# A helical minibinder for a bacterial nucleotidyltransferase domain-containing protein

The binder covers a surface of a bacterial nucleotidyltransferase domain-containing protein where an alanine- and methionine-rich helix lies beside a strand and loops bearing charged residues. The structures and binding effects described here are all computed predictions, with none taken from experiment.

Target sequence: MANGWSRCCGSDWVVAELDLSQLCLDPRRLAMVQGILRRLLPRSEVWAYGSRITGLSHEASDLDLVARNPDDPNREQPGVAAARMAFMESGLPLRVDLRDWARLPDSFRREIQQGHVVLQIPGRRDDSGVFHVP

Starting binder sequence: QSKAERYVEMLLDDIVWMRERGYSKEEIKDNLRYMIDDVRDYMREHGAELDAEALYEYLERIVDQ

Co-folded model of the target and the binder:
């Protein structure tokens, strides 16, 4: 808990520390991914799954992500298409495969539930209604 | 390679991805419609237009192959 504080603590935000120890991705690429997600999907919970979680990845393996609507995971998450375009244009040397949880078949959802890490939790709204992301 | 060409290539890859995961042809077409409409809406908000029907018709034929 204590190690989860962000540099934005002066704004009364408390950010829970995410356990990314199972995610096989170097810190620079991770930071680029997190930056795009914060900008384009600030209201989303985002999970990472696939070979980079299971230990079966190599340097060129896809980064498999799914965005989940925090109000209702069976509802589509606006902004997923824009985020996919941003990843395509980002210059990252790996493919980021971002999907919408609400559009996945049930069998695949069950597979992801069995093996994932939470890469992003939804930001909190401030008094102006603007979401703030850690 | 233009942004439009990269977007089409991404959607072609999505068709393969969905086939590999057991989506039916109708499910693939539904998902393509949703994704194309979402991008069109995004582009409109930024002052650009996407011929979503032409793109959908092109990809629909590929799904049917």
């Amino acid at each position: 808990m204590a190690n989860g504080w962000s540099r934005c603590c002066g704004s009364d935000w408390v950010v829970a520390e995410l356990d990314l120890s199972q995610l096989c991705l170097d810190p620079r690429r991770l930071a680029m991914v997190q930056g795009i997600l914060r900008r384009l999907l600030p209201r989303s919970e985002v999970w990472a799954y696939g070979s980079r979680i299971t230990g079966l990845s190599h340097e060129a393996s896809d980064l498999d992500l799914v965005a989940r609507n925090p109000d209702d995971p069976n509802r589509e998450q606006p902004g997923v298409a824009a985020a996919r375009m941003a990843f395509m244009e980002s210059g990252l040397p790996l493919r980021v495969d971002l999907r919408d949880w609400a559009r996945l078949p049930d069998s695949f959802r069950r597979e992801i539930q069995q093996g994932h890490v939470v890469l992003q939790i939804p930001g909190r709204r401030d008094d102006s209604g603007v979401f703030h992301v850690p | 390679q233009s942004k439009a060409e990269r977007y089409v290539e991404m959607l072609l890859d999505d068709i393969v991805w969905m086939r590999e995961r057991g989506y039916s042809k109708e499910e693939i077409k539904d998902n393509l419609r949703y994704m194309i409409d979402d991008v069109r809406d995004y582009m409109r908000e930024h002052g650009a237009e996407l011929d979503a029907e032409a793109l959908y018709e092109y990809l629909e034929r590929i799904v049917d192959q």

All mutations are in the 65-residue binder, and residues numbered above 65 belong to the target. Each design is made from and compared with the current lead, initially the starting binder.

## 1. Asp38→Gly

Asp38, in helix 2, rests against target Ala81. Its mutation to glycine is computed to be favorable, and this design becomes the current lead. Gly38 only grazes Ala81, while Tyr42 gains a hydrogen bond to Glu89, and Lys3 and Val39 lose some packing. Removing a carboxylate from beside a nonpolar side chain may lower the cost of shedding water.

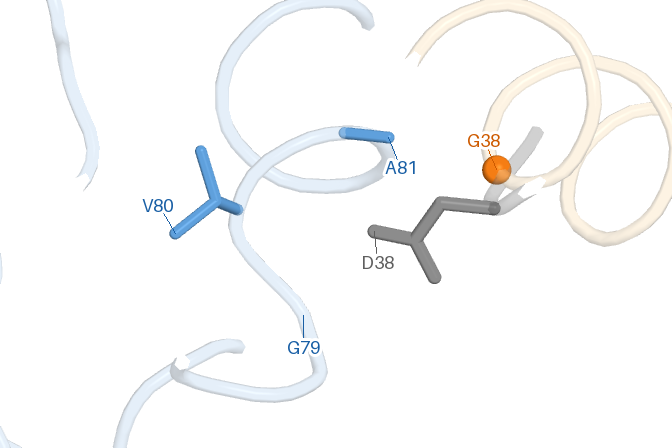
Asp38→Gly near target Gly79, Val80 and Ala81, with the old side chain gray, the new orange and target residues blue. In every panel, a dashed line is a polar contact in that particular model; a bond that most other predictions lack is treated as absent in the text.

## 2. Arg6→Lys

In helix 1, Arg6 lies against target Met88 and hydrogen-bonds to its backbone. Lysine is computed to be neutral, so the lead stands. It keeps the packing without the hydrogen bond, suggesting that the bond contributes little.

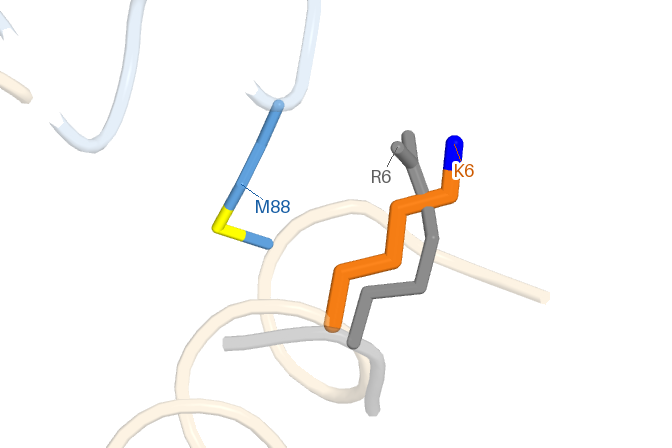
Arg6→Lys beside target Met88.

## 3. Ile15→Val

Ile15, in helix 1, has no persistent contact with the target. Shortening it to valine is computed to make no appreciable difference and is not retained. Val15 also stays off the interface, and the contacts gained and lost elsewhere appear to balance.

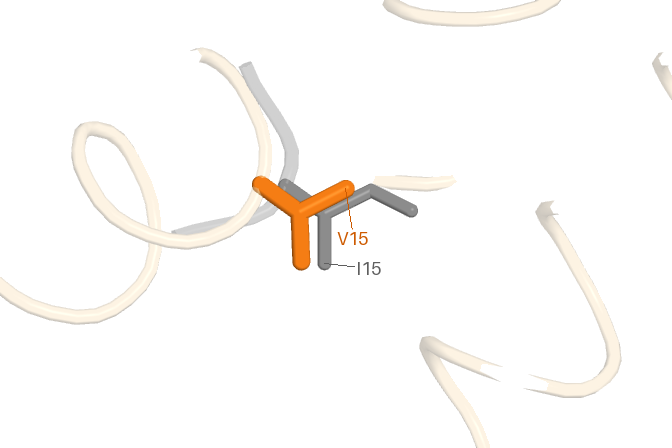
Ile15→Val, with no target residue close enough to draw.

## 4. Asn31→Leu

Asn31, in helix 2, touches target Arg103 and hydrogen-bonds to it. Leucine is computed to be strongly unfavorable and is discarded. It still touches Arg103 but cannot form the hydrogen bond, and the neighboring Asp30 loses its salt bridge to that arginine. Disruption of this polar network probably accounts for the cost.

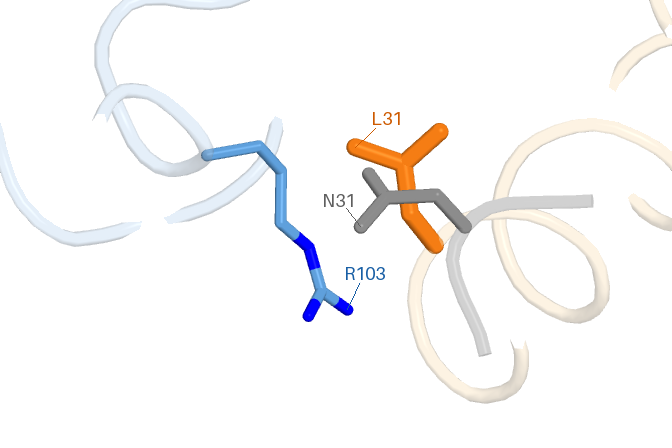
Asn31→Leu beside target Arg103.

## 5. Tyr7→Leu, Asp14→Asn and Tyr34→Glu

In helix 1, Tyr7 covers target Met85 and Met88, and Asp14 forms salt bridges with Arg84 and Arg99. Tyr34, in helix 2, contacts Glu76 and Arg103 and hydrogen-bonds to Asp100. Together the mutations are computed to be strongly unfavorable, leaving the lead unchanged.

Leu7 scarcely reaches the methionines, and Asn14 keeps only a hydrogen bond to Arg99. Glu34 pairs with Arg103 but sits near the like-charged Glu76, while Asp30 and Asn31 lose their bonds to Arg103. Any of these changes could contribute.

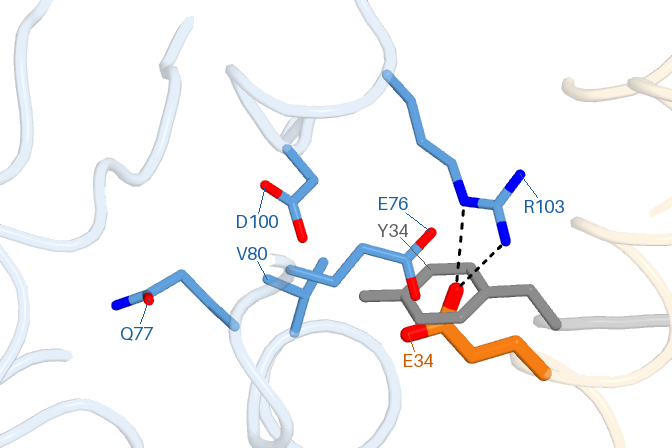
Tyr34→Glu among target Glu76, Asp100 and Arg103.

## 6. Tyr23→Glu

From the loop between helices 1 and 2, Tyr23 leans on target Pro105 and hydrogen-bonds to the Arg103 backbone. The computed effect of glutamate is strongly unfavorable, so tyrosine stays. Glu23 retains the proline contact but loses the hydrogen bond, which likely depends on the reach of the tyrosine hydroxyl.

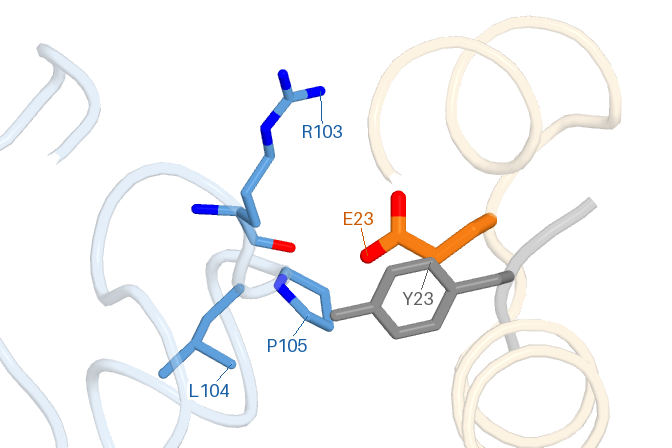
Tyr23→Glu beside target Arg103, Leu104 and Pro105.

## 7. Lys3→Arg, Tyr42→Val and Glu60→Ala

Lys3, in helix 1, just brushes target Glu89. Tyr42, in helix 2, contacts Ala82, Met85 and Glu89, hydrogen-bonding to the last, while Glu60 in helix 3 is off the interface. This design is computed to be favorable and becomes the current lead.

Arg3 lies against Glu89 and forms a salt bridge, Val42 keeps the Ala82 and Met85 contacts, and Ala60 makes no lasting contact. Charge pairing and compact nonpolar packing may both help, but their shares cannot be separated.

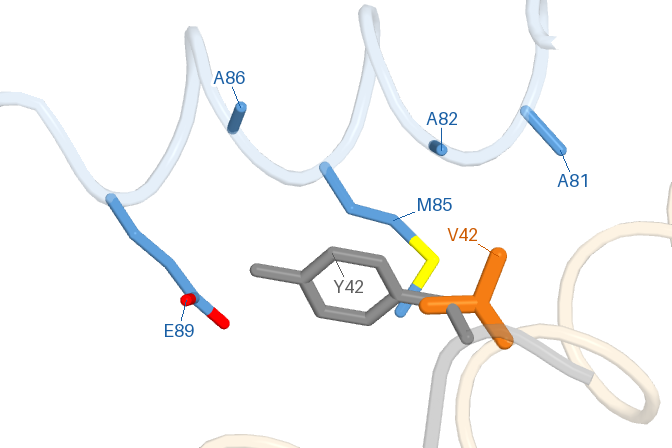
Tyr42→Val near target Ala82, Met85 and Glu89.

## 8. Arg3→Lys, Tyr23→Trp and Met43→Gln

Arg3 pairs with target Glu89, Tyr23 engages Pro105 and the Arg103 backbone, and Met43 in helix 2 skims Met85. The combination is computed to be unfavorable and is set aside. Lys3 keeps the salt bridge, and Gln43 remains peripheral. Trp23 spreads over Leu104, Pro105 and Phe108 but gives up the backbone hydrogen bond, while Trp17 loses Leu104 and Asp13 its salt bridge to Arg95. The added packing may not repay those losses.

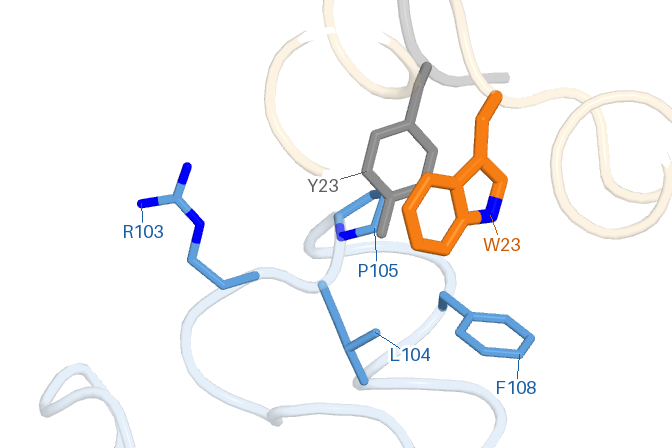
Tyr23→Trp near target Arg103, Leu104, Pro105 and Phe108.

## 9. Met10→Ile, Asp14→Glu and Tyr23→Val

Met10, in helix 1, rests on target Arg84 and Met88, Asp14 bridges Arg84 and Arg99, and Tyr23 meets Arg103 and Pro105. Changing all three is computed to be strongly unfavorable, and the lead stands. The binder cannot be placed reliably on the target, so contacts cannot explain the result.

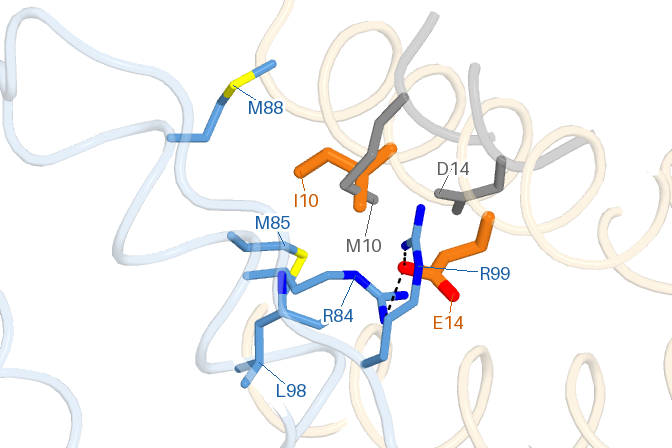
Asp14→Glu and Met10→Ile with target Arg84, Met88 and Arg99.

## 10. Tyr7→Val

In the current lead, Tyr7 lies across target Met85 and Met88 and hydrogen-bonds to Glu89. Valine is computed to be favorable and is carried forward in the new lead. Val7 contacts only Met88, and Met10 loses its own contact with that residue. These losses do not explain the improvement, though a compact side chain may fit more easily against the target helix.

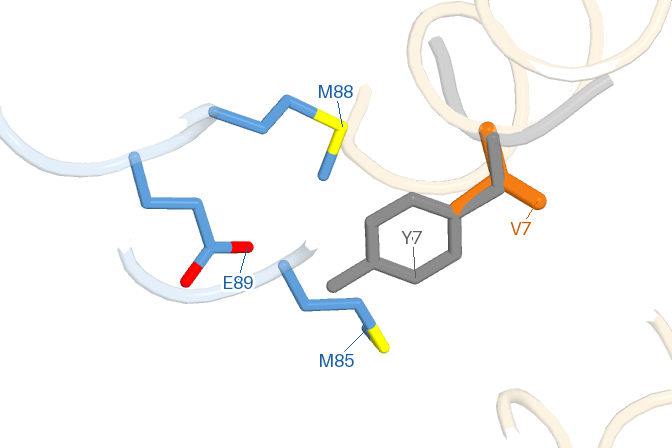
Tyr7→Val beside target Met85, Met88 and Glu89.

## 11. Arg3→Lys, Met10→Thr and Asn31→His

Arg3 pairs with target Glu89, Met10 rests on Arg84, and Asn31 hydrogen-bonds to Arg103. This design, computed to be strongly unfavorable, is not kept. Lys3 preserves the salt bridge, but Thr10 makes only glancing contact with Arg84 and Met88, as does His31 with Arg103. Binder Arg21 also loses its contact with Phe108. Positions 10 and 31 are the likelier sources of the cost.

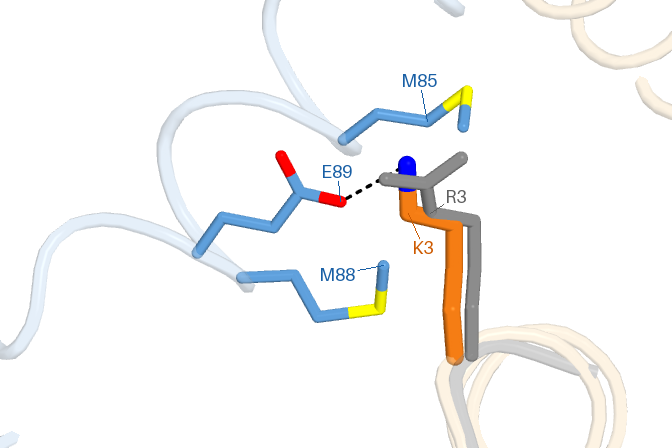
Arg3→Lys near target Met85, Met88 and Glu89.

## 12. Met10→Phe, Asp14→Glu and Arg21→Glu

Along helix 1, Met10 touches target Arg84, Asp14 pairs with Arg84 and Arg99, and Arg21 lies against Phe108. The mutations are computed to be strongly unfavorable and are dropped. No dependable binding arrangement emerges. As in design 9, positions 10 and 14 both change, which hints at a tight fit around Arg84 without isolating a cause.

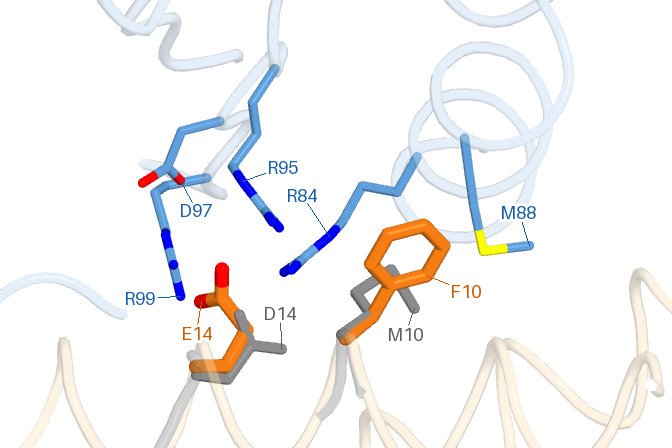
Asp14→Glu and Met10→Phe, overlaid on the earlier design's pose, near target Arg84, Met88 and Arg99.

## 13. Arg6→Lys

Arg6 now rests on target Met88 without a backbone hydrogen bond. In this setting, lysine is computed to be neutral, and arginine stays. Lys6 makes the same contact, presumably through its similar hydrocarbon stem.

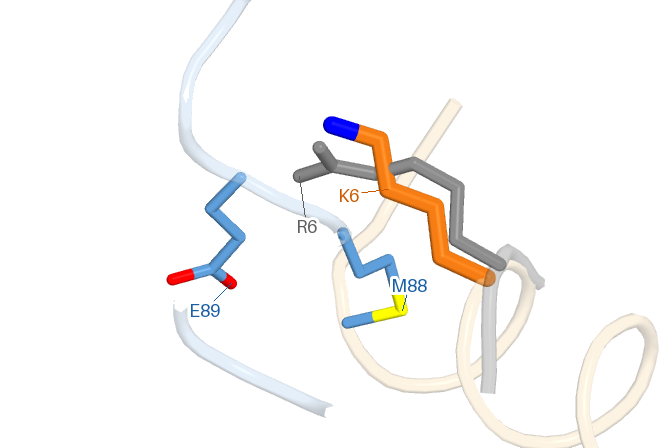
Arg6→Lys beside target Met88 and Glu89.

## 14. Arg3→Lys

Arg3, the salt-bridge partner of target Glu89, is here mutated alone. The computed effect is negligible, leaving the lead in place. Lys3 forms the same bridge, which suggests that the other mutations drive the outcomes of designs 7, 8 and 11.

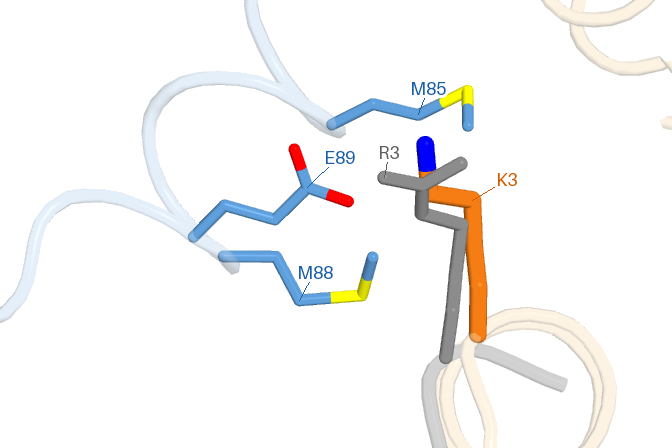
Arg3→Lys with target Met85, Met88 and Glu89.

## 15. Arg6→Glu

This mutation reverses the charge of Arg6, which touches target Met88. It is computed to be neutral and is not adopted. Glu6 still lies against the methionine, so charge seems unimportant here.

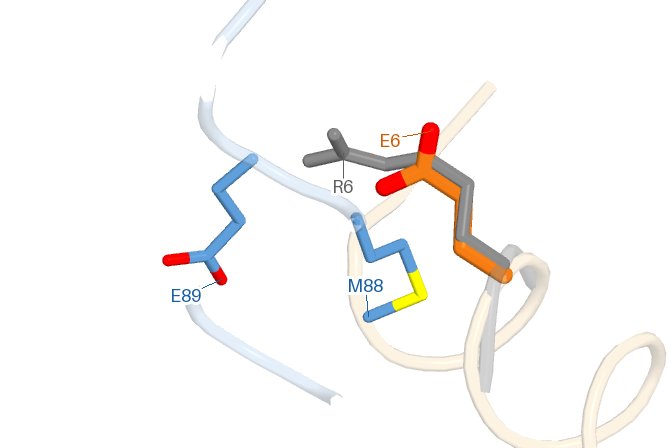
Arg6→Glu near target Met88 and Glu89.

## 16. Tyr34→Phe

Tyr34 contacts target Glu76 and Arg103 and hydrogen-bonds to Asp100. Removing its hydroxyl is computed to change little, and the lead stands. Phe34 keeps both packing contacts, so the hydrogen bond appears dispensable.

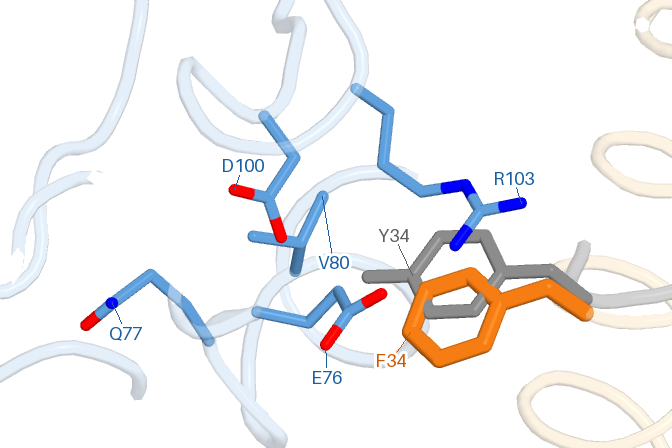
Tyr34→Phe among target Glu76, Asp100 and Arg103.

## 17. Arg6→Met, Tyr34→Asp and Val39→Ile

Arg6 touches target Met88, Tyr34 engages Glu76, Asp100 and Arg103, and Val39 in helix 2 sits on Met85. The set is computed to be neutral and is not carried forward. Met6 and Ile39 preserve the methionine contacts. Asp34 loses the Asp100 bond and lies near the like-charged Glu76, costs that its new salt bridge to Arg103 may offset.

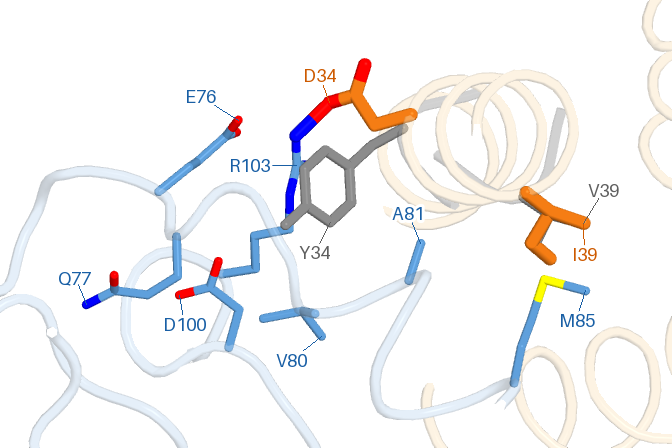
Tyr34→Asp and Val39→Ile near target Glu76, Met85, Asp100 and Arg103.

## 18. Asn31→Glu, Val42→Tyr and Met43→Gly

Asn31 hydrogen-bonds to target Arg103, Val42 covers Ala81, Ala82 and Met85, and Met43 grazes Met85. The result is computed to be strongly unfavorable, so the lead is retained. Glu31 gains a salt bridge to Arg103, Tyr42 trades Ala81 for a hydrogen bond to Glu89, Gly43 makes no stable contact, and Tyr34 loses Glu76. These exchanges do not readily explain so large a cost, though glycine may destabilize helix 2.

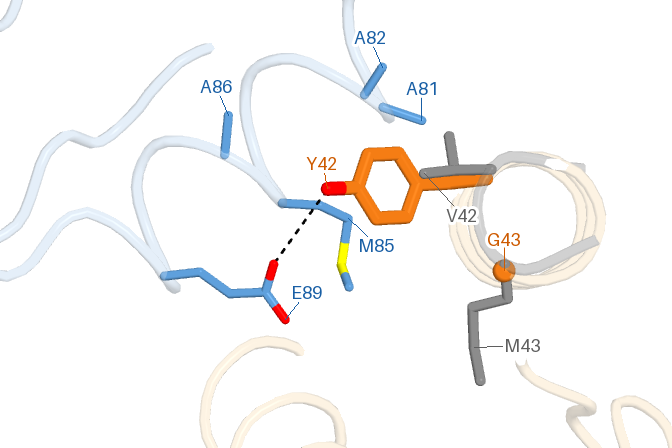
Val42→Tyr and Met43→Gly beside target Ala81, Ala82, Met85 and Glu89.

## 19. Asp13→Gln

Asp13, in helix 1, forms a salt bridge with target Arg95. Glutamine is computed to be neutral, and aspartate stays. Gln13 lies against Arg95 and hydrogen-bonds to it, apparently compensating for the lost charge pair.

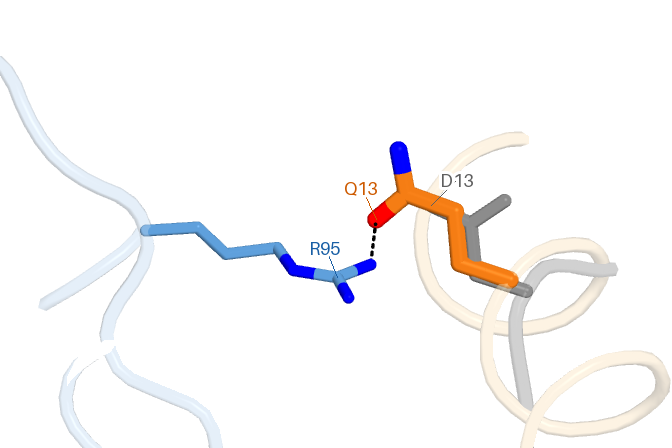
Asp13→Gln beside target Arg95.

## The final lead and what the target favors

Design 10 is the best overall and is computed to be far more favorable than the starting binder. It carries Lys3→Arg, Tyr7→Val, Asp38→Gly, Tyr42→Val and Glu60→Ala.

Final binder sequence: QSRAERVVEMLLDDIVWMRERGYSKEEIKDNLRYMIDGVRDVMREHGAELDAEALYEYLARIVDQ

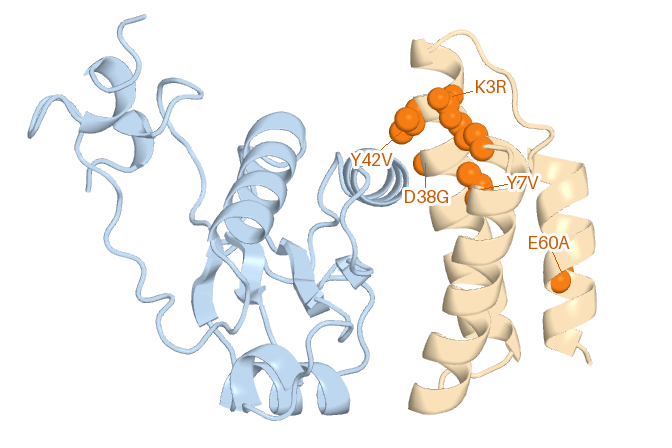
The final complex, with the target pale blue, the binder pale orange and side chains that differ from the start as orange spheres.

Against the target helix bearing Ala81, Ala82, Met85 and Met88, the predictions favor compact, uncharged binder residues: glycine at 38 and valine at 7 and probably 42, with valine or isoleucine at 39. Either arginine or lysine at 3 pairs with Glu89.

Around the target's arginines, they favor specific polar partners: Asp14 for Arg84 and Arg99, Asp30 and Asn31 for Arg103, and Tyr23 for the Arg103 backbone. Met10 adds packing against Arg84, and Arg21 against Phe108. Trp17 hydrogen-bonds to Asp97 and spans Arg99, Leu104 and Phe108. Support is most direct for Tyr23 and Asn31, since positions 10, 14 and 21 change only in combinations, and 17 and 30 are never mutated.

Position 6 tolerates varied side chains, 13 accepts glutamine, and 34 can lose its hydroxyl. The predictions argue against an aspartate at 38, against replacing Tyr23 or Asn31 and, less certainly, against altering Met10 or Asp14, even when a replacement is chemically similar.